Shaping a nanobody against a muscle fatty acid-binding protein

The surface in question is a helical stretch of the target together with nearby loops and strand residues. It belongs to muscle fatty acid-binding protein from Elateroidea, and the binder is a nanobody of 116 residues. All structures here are computed, and every judgement of binding comes from a prediction about the interface, not from a measurement.

Target sequence: MALDAFLGKKYKLESSENFDEYLKAIGVNIMLRKVANTASPVVELTKSGDQYTISSVTTFRTIVVSFKDGVEFETDTVDGRKVKSTITVDGTTLHEVQKDASGKEHTIDRLFSENEIKMVLKYDDIVCIRIYKSQ

Starting nanobody: QVQLQESGGGLVQAGGSLRLSCAASGNIDEITIMGWYRQAPGKEREFVAGIYTGVAVYADSVKGRFTISRDNAKNTVYLQMNSLKPEDTAVYYCAAGFWGGVSEYWGQGTQVTVSS

A model of the two together, with the target as the first chain:
Amino acid sequence: MALDAFLGKKYKLESSENFDEYLKAIGVNIMLRKVANTASPVVELTKSGDQYTISSVTTFRTIVVSFKDGVEFETDTVDGRKVKSTITVDGTTLHEVQKDASGKEHTIDRLFSENEIKMVLKYDDIVCIRIYKSQ
Amino acid sequence: QVQLQESGGGLVQAGGSLRLSCAASGNIDEITIMGWYRQAPGKEREFVAGIYTGVAVYADSVKGRFTISRDNAKNTVYLQMNSLKPEDTAVYYCAAGFWGGVSEYWGQGTQVTVSS
């Protein structure tokens, strides 16, 4: 699979646009938003069998998400609310759809390349772009 | 359960300083974030400052005037409030929680009154 070329590579956040607006729109309280906006995570994608794992490591927290291509799973938002998520693999892109308890959706696309991951988060009319550069 | 006890509120003249303290007790091992909110009469409660593992964050209205710090040995968070203004008059609430947001703990509040 084309995505396999990027397994085990580490990418560090370099730039972020509209992240606070995105977090506010999905309901994250201001204290958590302020802390989240100080982070520069290092992201890594790994695979074991048919299971992928995305890790996001900061100086104060590690977030780990494990999934199978196209298989819905339960996960938490950054503020701990339960959501249903489905992540699909499309070439070098991970497409994620999260549904909250009300059925409202938001999407997270991760476009992998040798030099970067482009993360595009969408909710309503808000588009947040986060660029991670390879280490 | 976690209990939060504020202290250090009071009456102070504009331009003055106060230091608030909030001591946490009980099952404190899961607390990862502590901070302060305030509520003036007739207004909604608003964020003032928070601290997580040494990372301090502030509301824009208090940046440069207020400093939050934490003494982990005493499980106590402090809010140093300098250059106080009449608009800082409010009940100040200590808040504590953990990443995940399932439970938030609140103190009883301490009154800060800034006279002109």
């Amino acid at each position: 699979m084309a995505l396999d070329a990027f397994l085990g590579k580490k990418y560090k956040l370099e730039s972020s646009e509209n992240f606070d607006e995105y977090l506010k729109a999905i309901g994250v309280n201001i204290m958590l938003r302020k802390v989240a906006n100080t982070a520069s995570p290092v992201v890594e994608l790994t695979k074991s069998g048919d299971q992928y794992t995305i890790s996001s490591v900061t100086t104060f927290r590690t977030i780990v998400v494990s999934f199978k291509d196209g298989v819905e799973f339960e996960t938490d938002t950054v503020d701990g609310r339960k959501v249903k998520s489905t992540i699909t693999v499309d070439g070098t892109t991970l497409h994620e759809v999260q549904k909250d308890a009300s059925g409202k959706e938001h999407t997270i696309d991760r476009l992998f390349s040798e030099n970067e991951i482009k993360m595009v988060l969408k909710y309503d009319d808000i588009v947040c772009i986060r660029i991670y550069k390879s280490q | 359960q976690v209990q939060l006890q504020e202290s250090g509120g009071g009456l102070v003249q504009a331009g003055g300083s106060l230091r608030l303290s909030c001591a946490a007790s009980g099952n404190i091992d899961e607390i990862t974030i502590m901070g302060w909110y305030r509520q003036a009469p007739g207004k909604e409660r608003e964020f003032v400052a928070g601290i997580y593992t040494g990372v301090a964050v502030y509301a824009d209205s208090v940046k440069g005037r207020f400093t939050i710090s934490r003494d982990n040995a005493k499980n106590t968070v402090y809010l140093q409030m300098n250059s106080l203004k009449p608009e800082d008059t409010a009940v100040y609430y200590c808040a504590a929680g953990f990443w995940g947001g399932v439970s938030e703990y609140w103190g009883q509040g301490t009154q800060v009154t800034v006279s002109s």

Numbering runs sequentially along each chain and follows no antibody scheme. Each step makes a substitution in the nanobody and compares it with the working design, the best so far. At first this is the starting nanobody, which has no reliably modelled position on the target.

Step 1. Problem: Binder G35, in CDR1, has no contacts that can be trusted. Which direction does binding move with G35->D? Solution: Downward, in the prediction, so it is dropped. The placement stays uncertain, and contacts cannot explain the loss. Aspartate adds bulk and charge where glycine has no side chain.

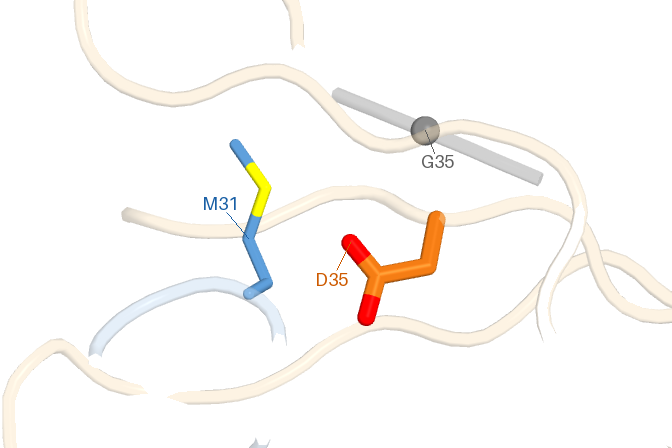
G35->D near target M31, with the old side chain gray, the new one orange and target residues blue. Each close-up shows one of several predicted models, with close polar atoms joined by dashes; the description keeps to bonds found in a majority of the models.

Step 2. Problem: At the same glycine, what is the verdict on G35->E? Solution: Detrimental to predicted binding, and not kept. Again no dependable pose emerges. A longer acid fares no better, so the position may dislike charge or simply lack room.

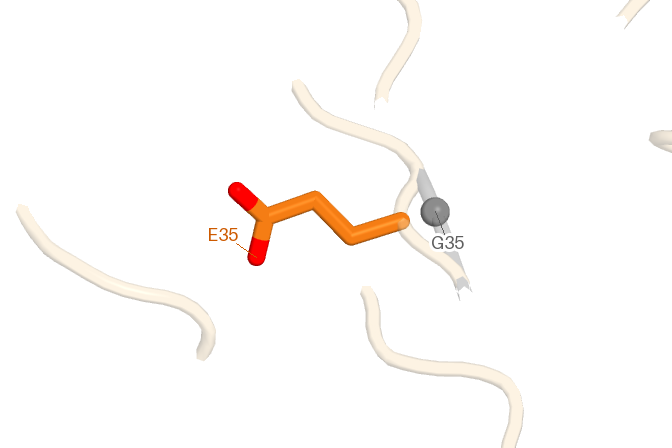
G35->E, with the old binder laid onto the new pose and no target residue close enough to draw.

Step 3. Problem: Binder Y58, in CDR2, has no established partner either. True or false: Y58->E strengthens binding? Solution: False; predicted binding is essentially unchanged, and tyrosine stays. With neither version reliably placed, this says little about the position.

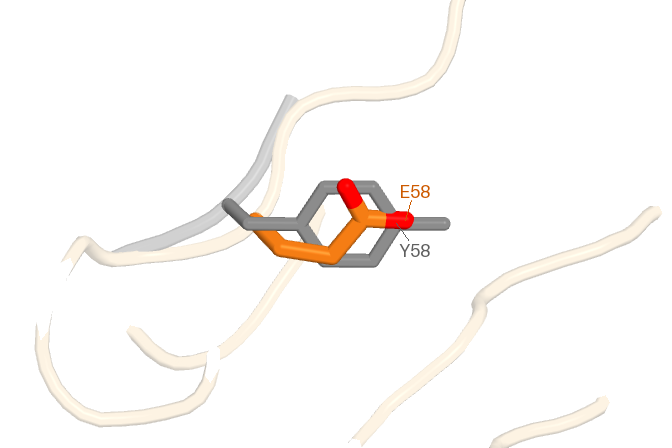
Y58->E, with the old binder laid onto the new pose and no target residue within drawing range.

Step 4. Problem: Binder W99 sits in CDR3, its contacts likewise unknown. Does W99->V help or hurt? Solution: It helps predicted binding, and the variant becomes the working design. A credible pose now appears, with valine resting against target G80. The bulky tryptophan may have kept CDR3 from settling onto this surface.

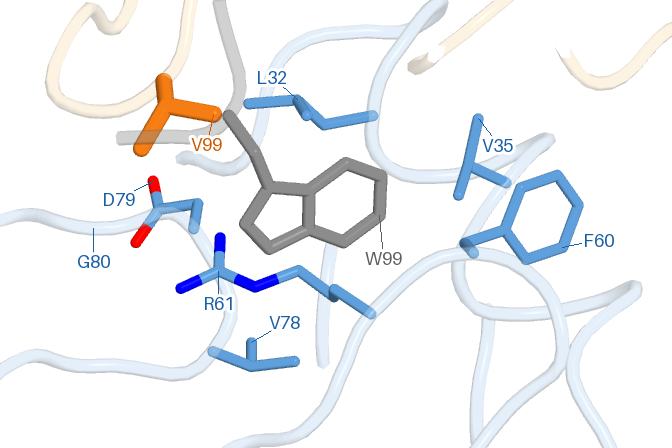
W99->V among target L32, V35, F60, R61, V78, D79 and G80.

Step 5. Problem: Binder E104, in CDR3, lies against target I30 and hydrogen-bonds to its backbone. Does E104->Q favour or disfavour binding? Solution: It strongly disfavours binding in the model and is rejected. The pose becomes uncertain. Glutamine has nearly the same shape, so charge probably matters: I30 begins a helix, where exposed backbone NH groups suit a carboxylate.

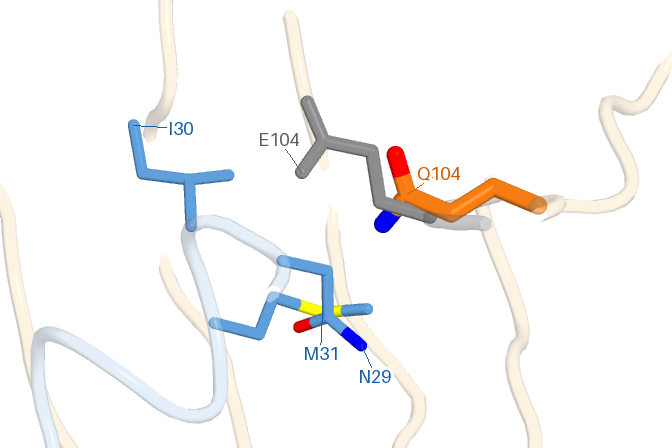
E104->Q beside target N29, I30 and M31.

Step 6. Problem: Binder G100, in CDR3, makes a backbone-to-backbone hydrogen bond with target D79. Is G100->D likely to hurt the interaction? Solution: Yes, it is predicted to hurt, so glycine stays. The nanobody no longer has a clear placement. A side chain may disturb the close backbone approach, and this one could also repel D79.

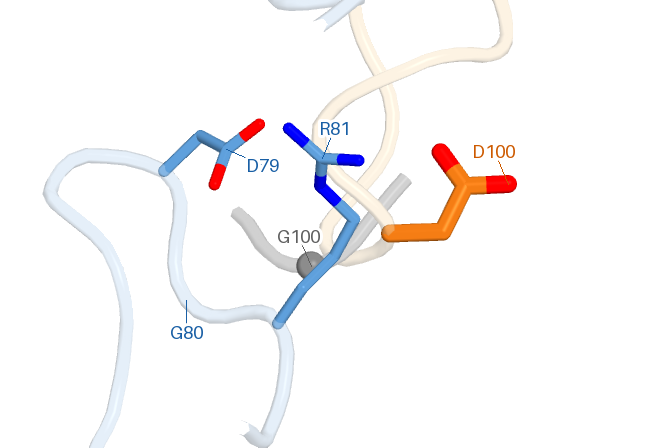
G100->D beside target D79, G80 and R81.

Step 7. Problem: Binder V57, in CDR2, touches target T38 and F60. Which way does binding move with V57->W? Solution: Sharply upward, by prediction, and the substitution joins W99->V in the working design. Tryptophan keeps those partners, reaches target K34 and V35, and hydrogen-bonds to T38. Its broad ring probably covers nonpolar surface that valine cannot span, while its ring NH offers a donor. Binder V99 loses its contact with target G80, yet the design still gains.

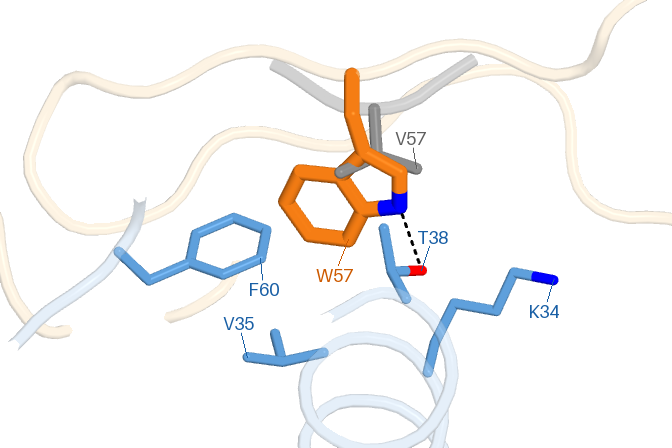
V57->W with target K34, V35, T38 and F60.

Step 8. Problem: With W57 in place, binder E104 still touches target I30 and bonds to its backbone. What is the verdict on E104->Q now? Solution: Highly detrimental to computed binding, and rejected again. The pose is once more unreliable. The added CDR2 packing apparently cannot make up for the missing carboxylate.

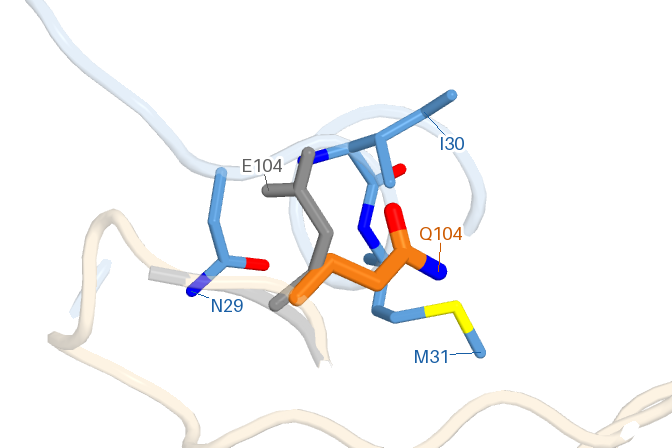
E104->Q near target N29, I30 and M31, with the variant laid onto the earlier design's pose.

Step 9. Problem: Consider the same glutamate and its bond to target I30. True or false: E104->S strengthens binding? Solution: False; predicted binding gets much weaker, and E104 remains. No trustworthy pose is found. Serine can hydrogen-bond, but it is uncharged like glutamine and probably too short as well.

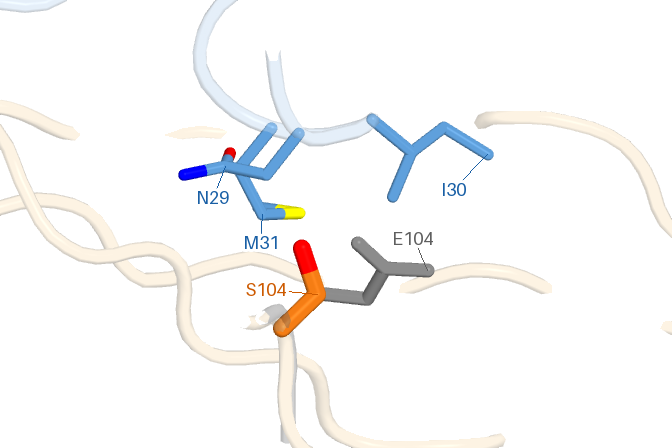
E104->S near target N29, I30 and M31, with the variant laid onto the earlier design's pose.

Step 10. Problem: Binder G100 still pairs its backbone with that of target D79. Does G100->S help or hurt? Solution: It hurts predicted binding and is discarded. Serine only grazes target D79 and G80, and the hydrogen bond is gone. Since a neutral residue also loses, repulsion cannot be the whole story; the loop probably needs glycine's small size or flexibility.

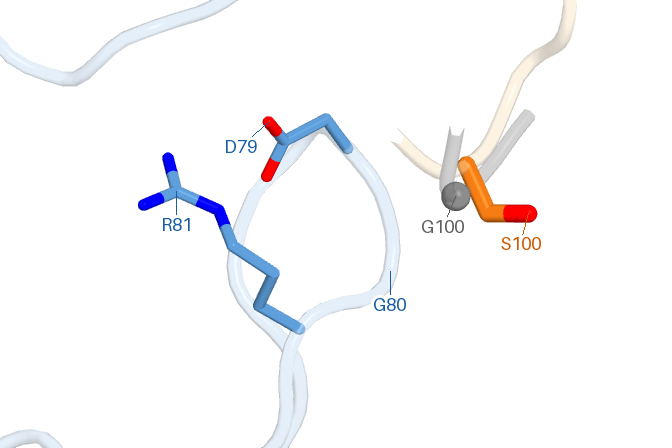
G100->S beside target D79, G80 and R81.

Step 11. Problem: Binder G97, in CDR3, lightly brushes target N29 and M31. Does G97->S favour or disfavour binding? Solution: The model strongly disfavours it, so G97 is retained. Serine brushes the same residues, but contacts change elsewhere. Binder T53 loses its hydrogen bond to the backbone of target F60, binder W57 leaves F60, and binder A95 leaves target M31. New packing of binder F47 on target I30 and binder V99 on target R61 does not compensate. Even a small side chain here may alter how the nanobody sits.

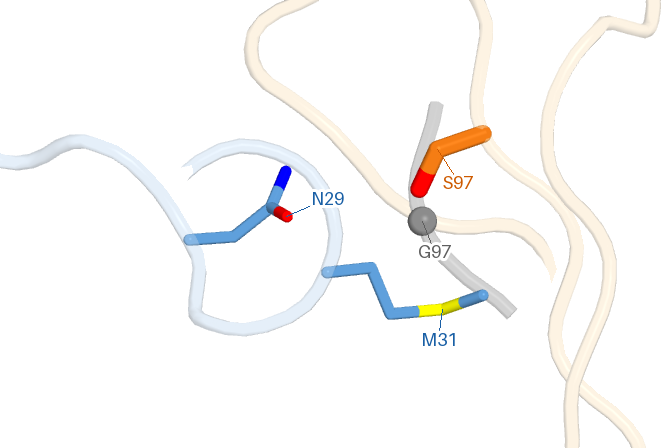
G97->S beside target N29 and M31.

Step 12. Problem: In the working design, binder G35 just reaches target M31. Is G35->P likely to hurt the interaction? Solution: Yes, a large loss is predicted, and it is not kept. The pose becomes uncertain. Proline restricts the backbone and removes its NH, which could strain the fold. Taken with the acids, it suggests that this position has little room for a side chain.

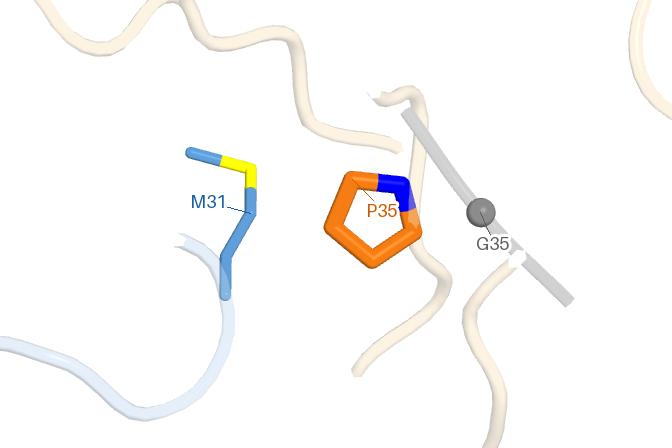
G35->P near target M31.

Step 13. Problem: Binder I33, in CDR1, nestles against target M31, L32 and V35. Which direction does binding move with I33->V? Solution: Upward, as modelled, and the working design takes it on. Valine touches the same residues, so the contacts do not explain the gain. One methyl group fewer may fit this nonpolar helix face more comfortably.

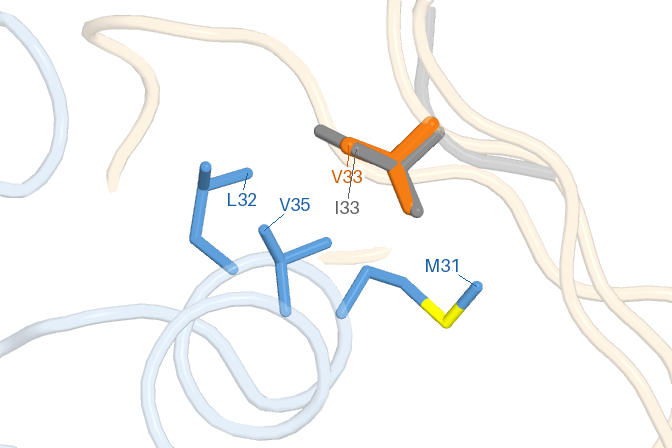
I33->V against target M31, L32 and V35.

Step 14. Problem: Binder E104 retains its packing and hydrogen bond at target I30. What is the verdict on E104->L? Solution: Very detrimental to predicted binding, so it is set aside. The pose shifts, and leucine lies against target N29, M31 and L32. Binder F47 trades target K34 for I30 and M31, and binder T32 meets target F60. Binder V33 loses target L32, and binder T53 loses its bond to the F60 backbone. Nonpolar packing seems no replacement for the charged anchor.

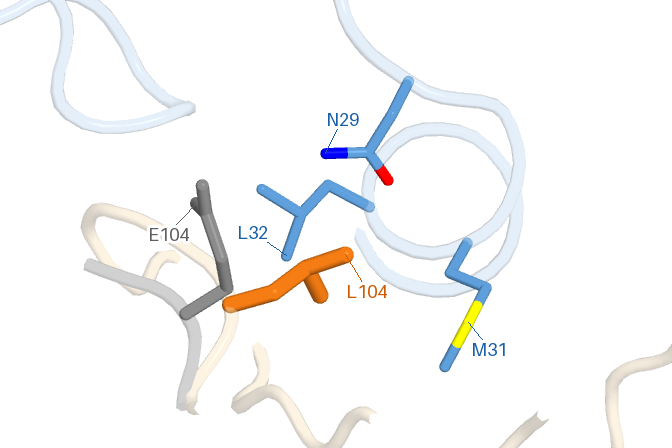
E104->L with target N29, M31 and L32, the old binder laid onto the new pose.

Step 15. Problem: Binder V102, in CDR3, skims target G27, N29 and R81. True or false: V102->N strengthens binding? Solution: False; computed binding is about the same, and valine stays. Asparagine skims G27 and N29 but not R81, while the backbone of binder S103 gains a hydrogen bond to N29. This side chain probably lies at the rim and contributes little.

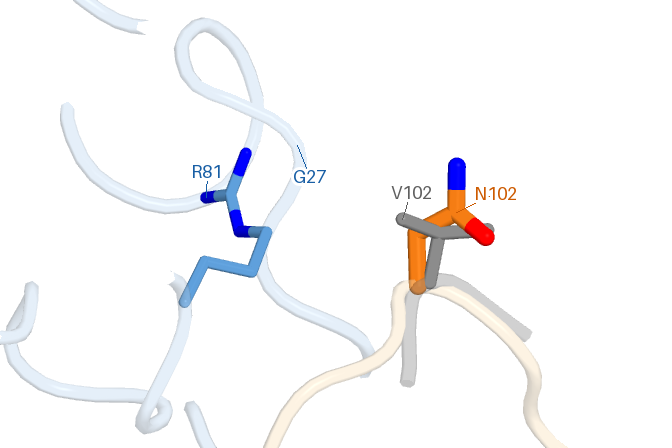
V102->N near target G27 and R81.

Step 16. Problem: Binder Y52, in CDR2, presses on target V35, F60 and R61 and hydrogen-bonds to R61. Does Y52->R help or hurt? Solution: It hurts predicted binding badly and is dropped. The model no longer places the nanobody with confidence. Arginine likely forfeits the aromatic packing and brings a positive charge next to that of R61.

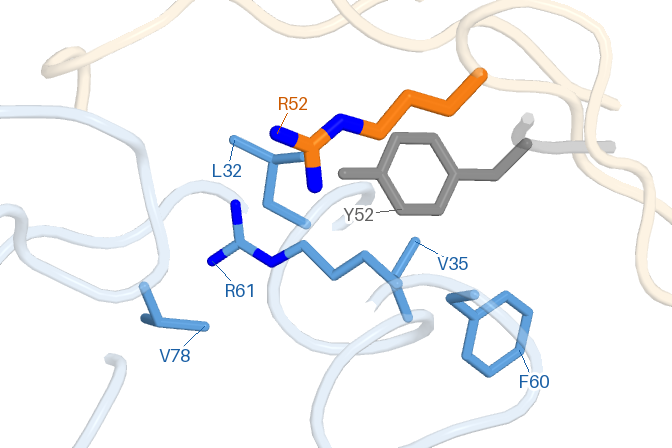
Y52->R among target L32, V35, F60, R61 and V78.

Step 17. Problem: The backbone of binder G101, in CDR3, hydrogen-bonds to target N29. Does G101->L favour or disfavour binding? Solution: It heavily disfavours binding in the prediction, and glycine stays. No reliable pose remains. Leucine may crowd N29 or prevent the turn that presents the backbone to it.

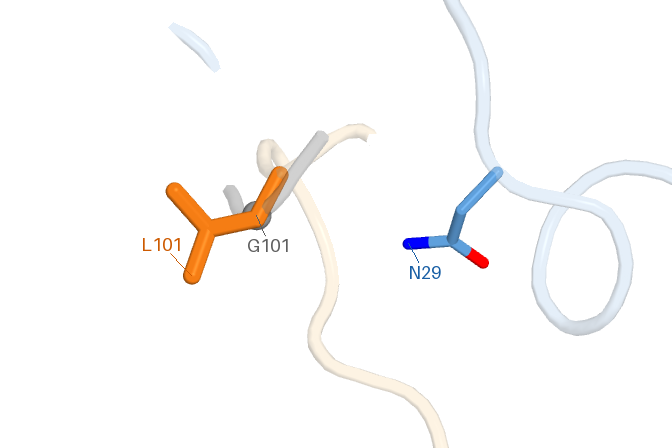
G101->L near target N29, with the variant laid onto the earlier design's pose.

The best design overall carries I33->V/V57->W/W99->V. Its interface is modelled with confidence, and it is predicted to bind far better than the starting nanobody.

Final nanobody: QVQLQESGGGLVQAGGSLRLSCAASGNIDEITVMGWYRQAPGKEREFVAGIYTGVAWYADSVKGRFTISRDNAKNTVYLQMNSLKPEDTAVYYCAAGFVGGVSEYWGQGTQVTVSS

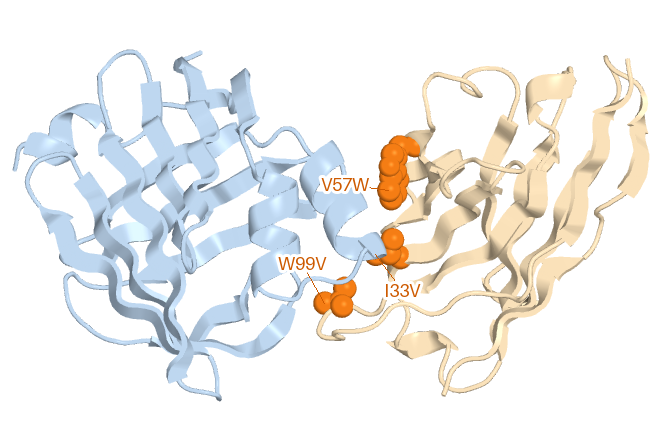
The whole final complex, with the target pale blue, the binder pale orange and the side chains that differ from the start as orange spheres.

For this target, the predictions favour nonpolar cover over the helix face and nearby F60. Binder position 57 does best with the large ring of tryptophan, position 33 with compact valine, and position 52 with tyrosine, which packs and also bonds to target R61. Binder Y37 and A95 on target M31, F47 on target K34, and T53 and V55 at target F60 complete this surface, though none is varied here.

In CDR3, they favour glutamate at 104 to meet the backbone of target I30, valine over tryptophan at 99, and glycines at 97, 100 and 101. That lean loop lets the backbones of binder F98 and G101 bond to target N29, and that of G100 to target D79. Position 102 accepts either valine or asparagine. The changes to avoid, by these predictions, are side chains at those glycines or at binder G35, arginine at 52, and an uncharged residue at 104.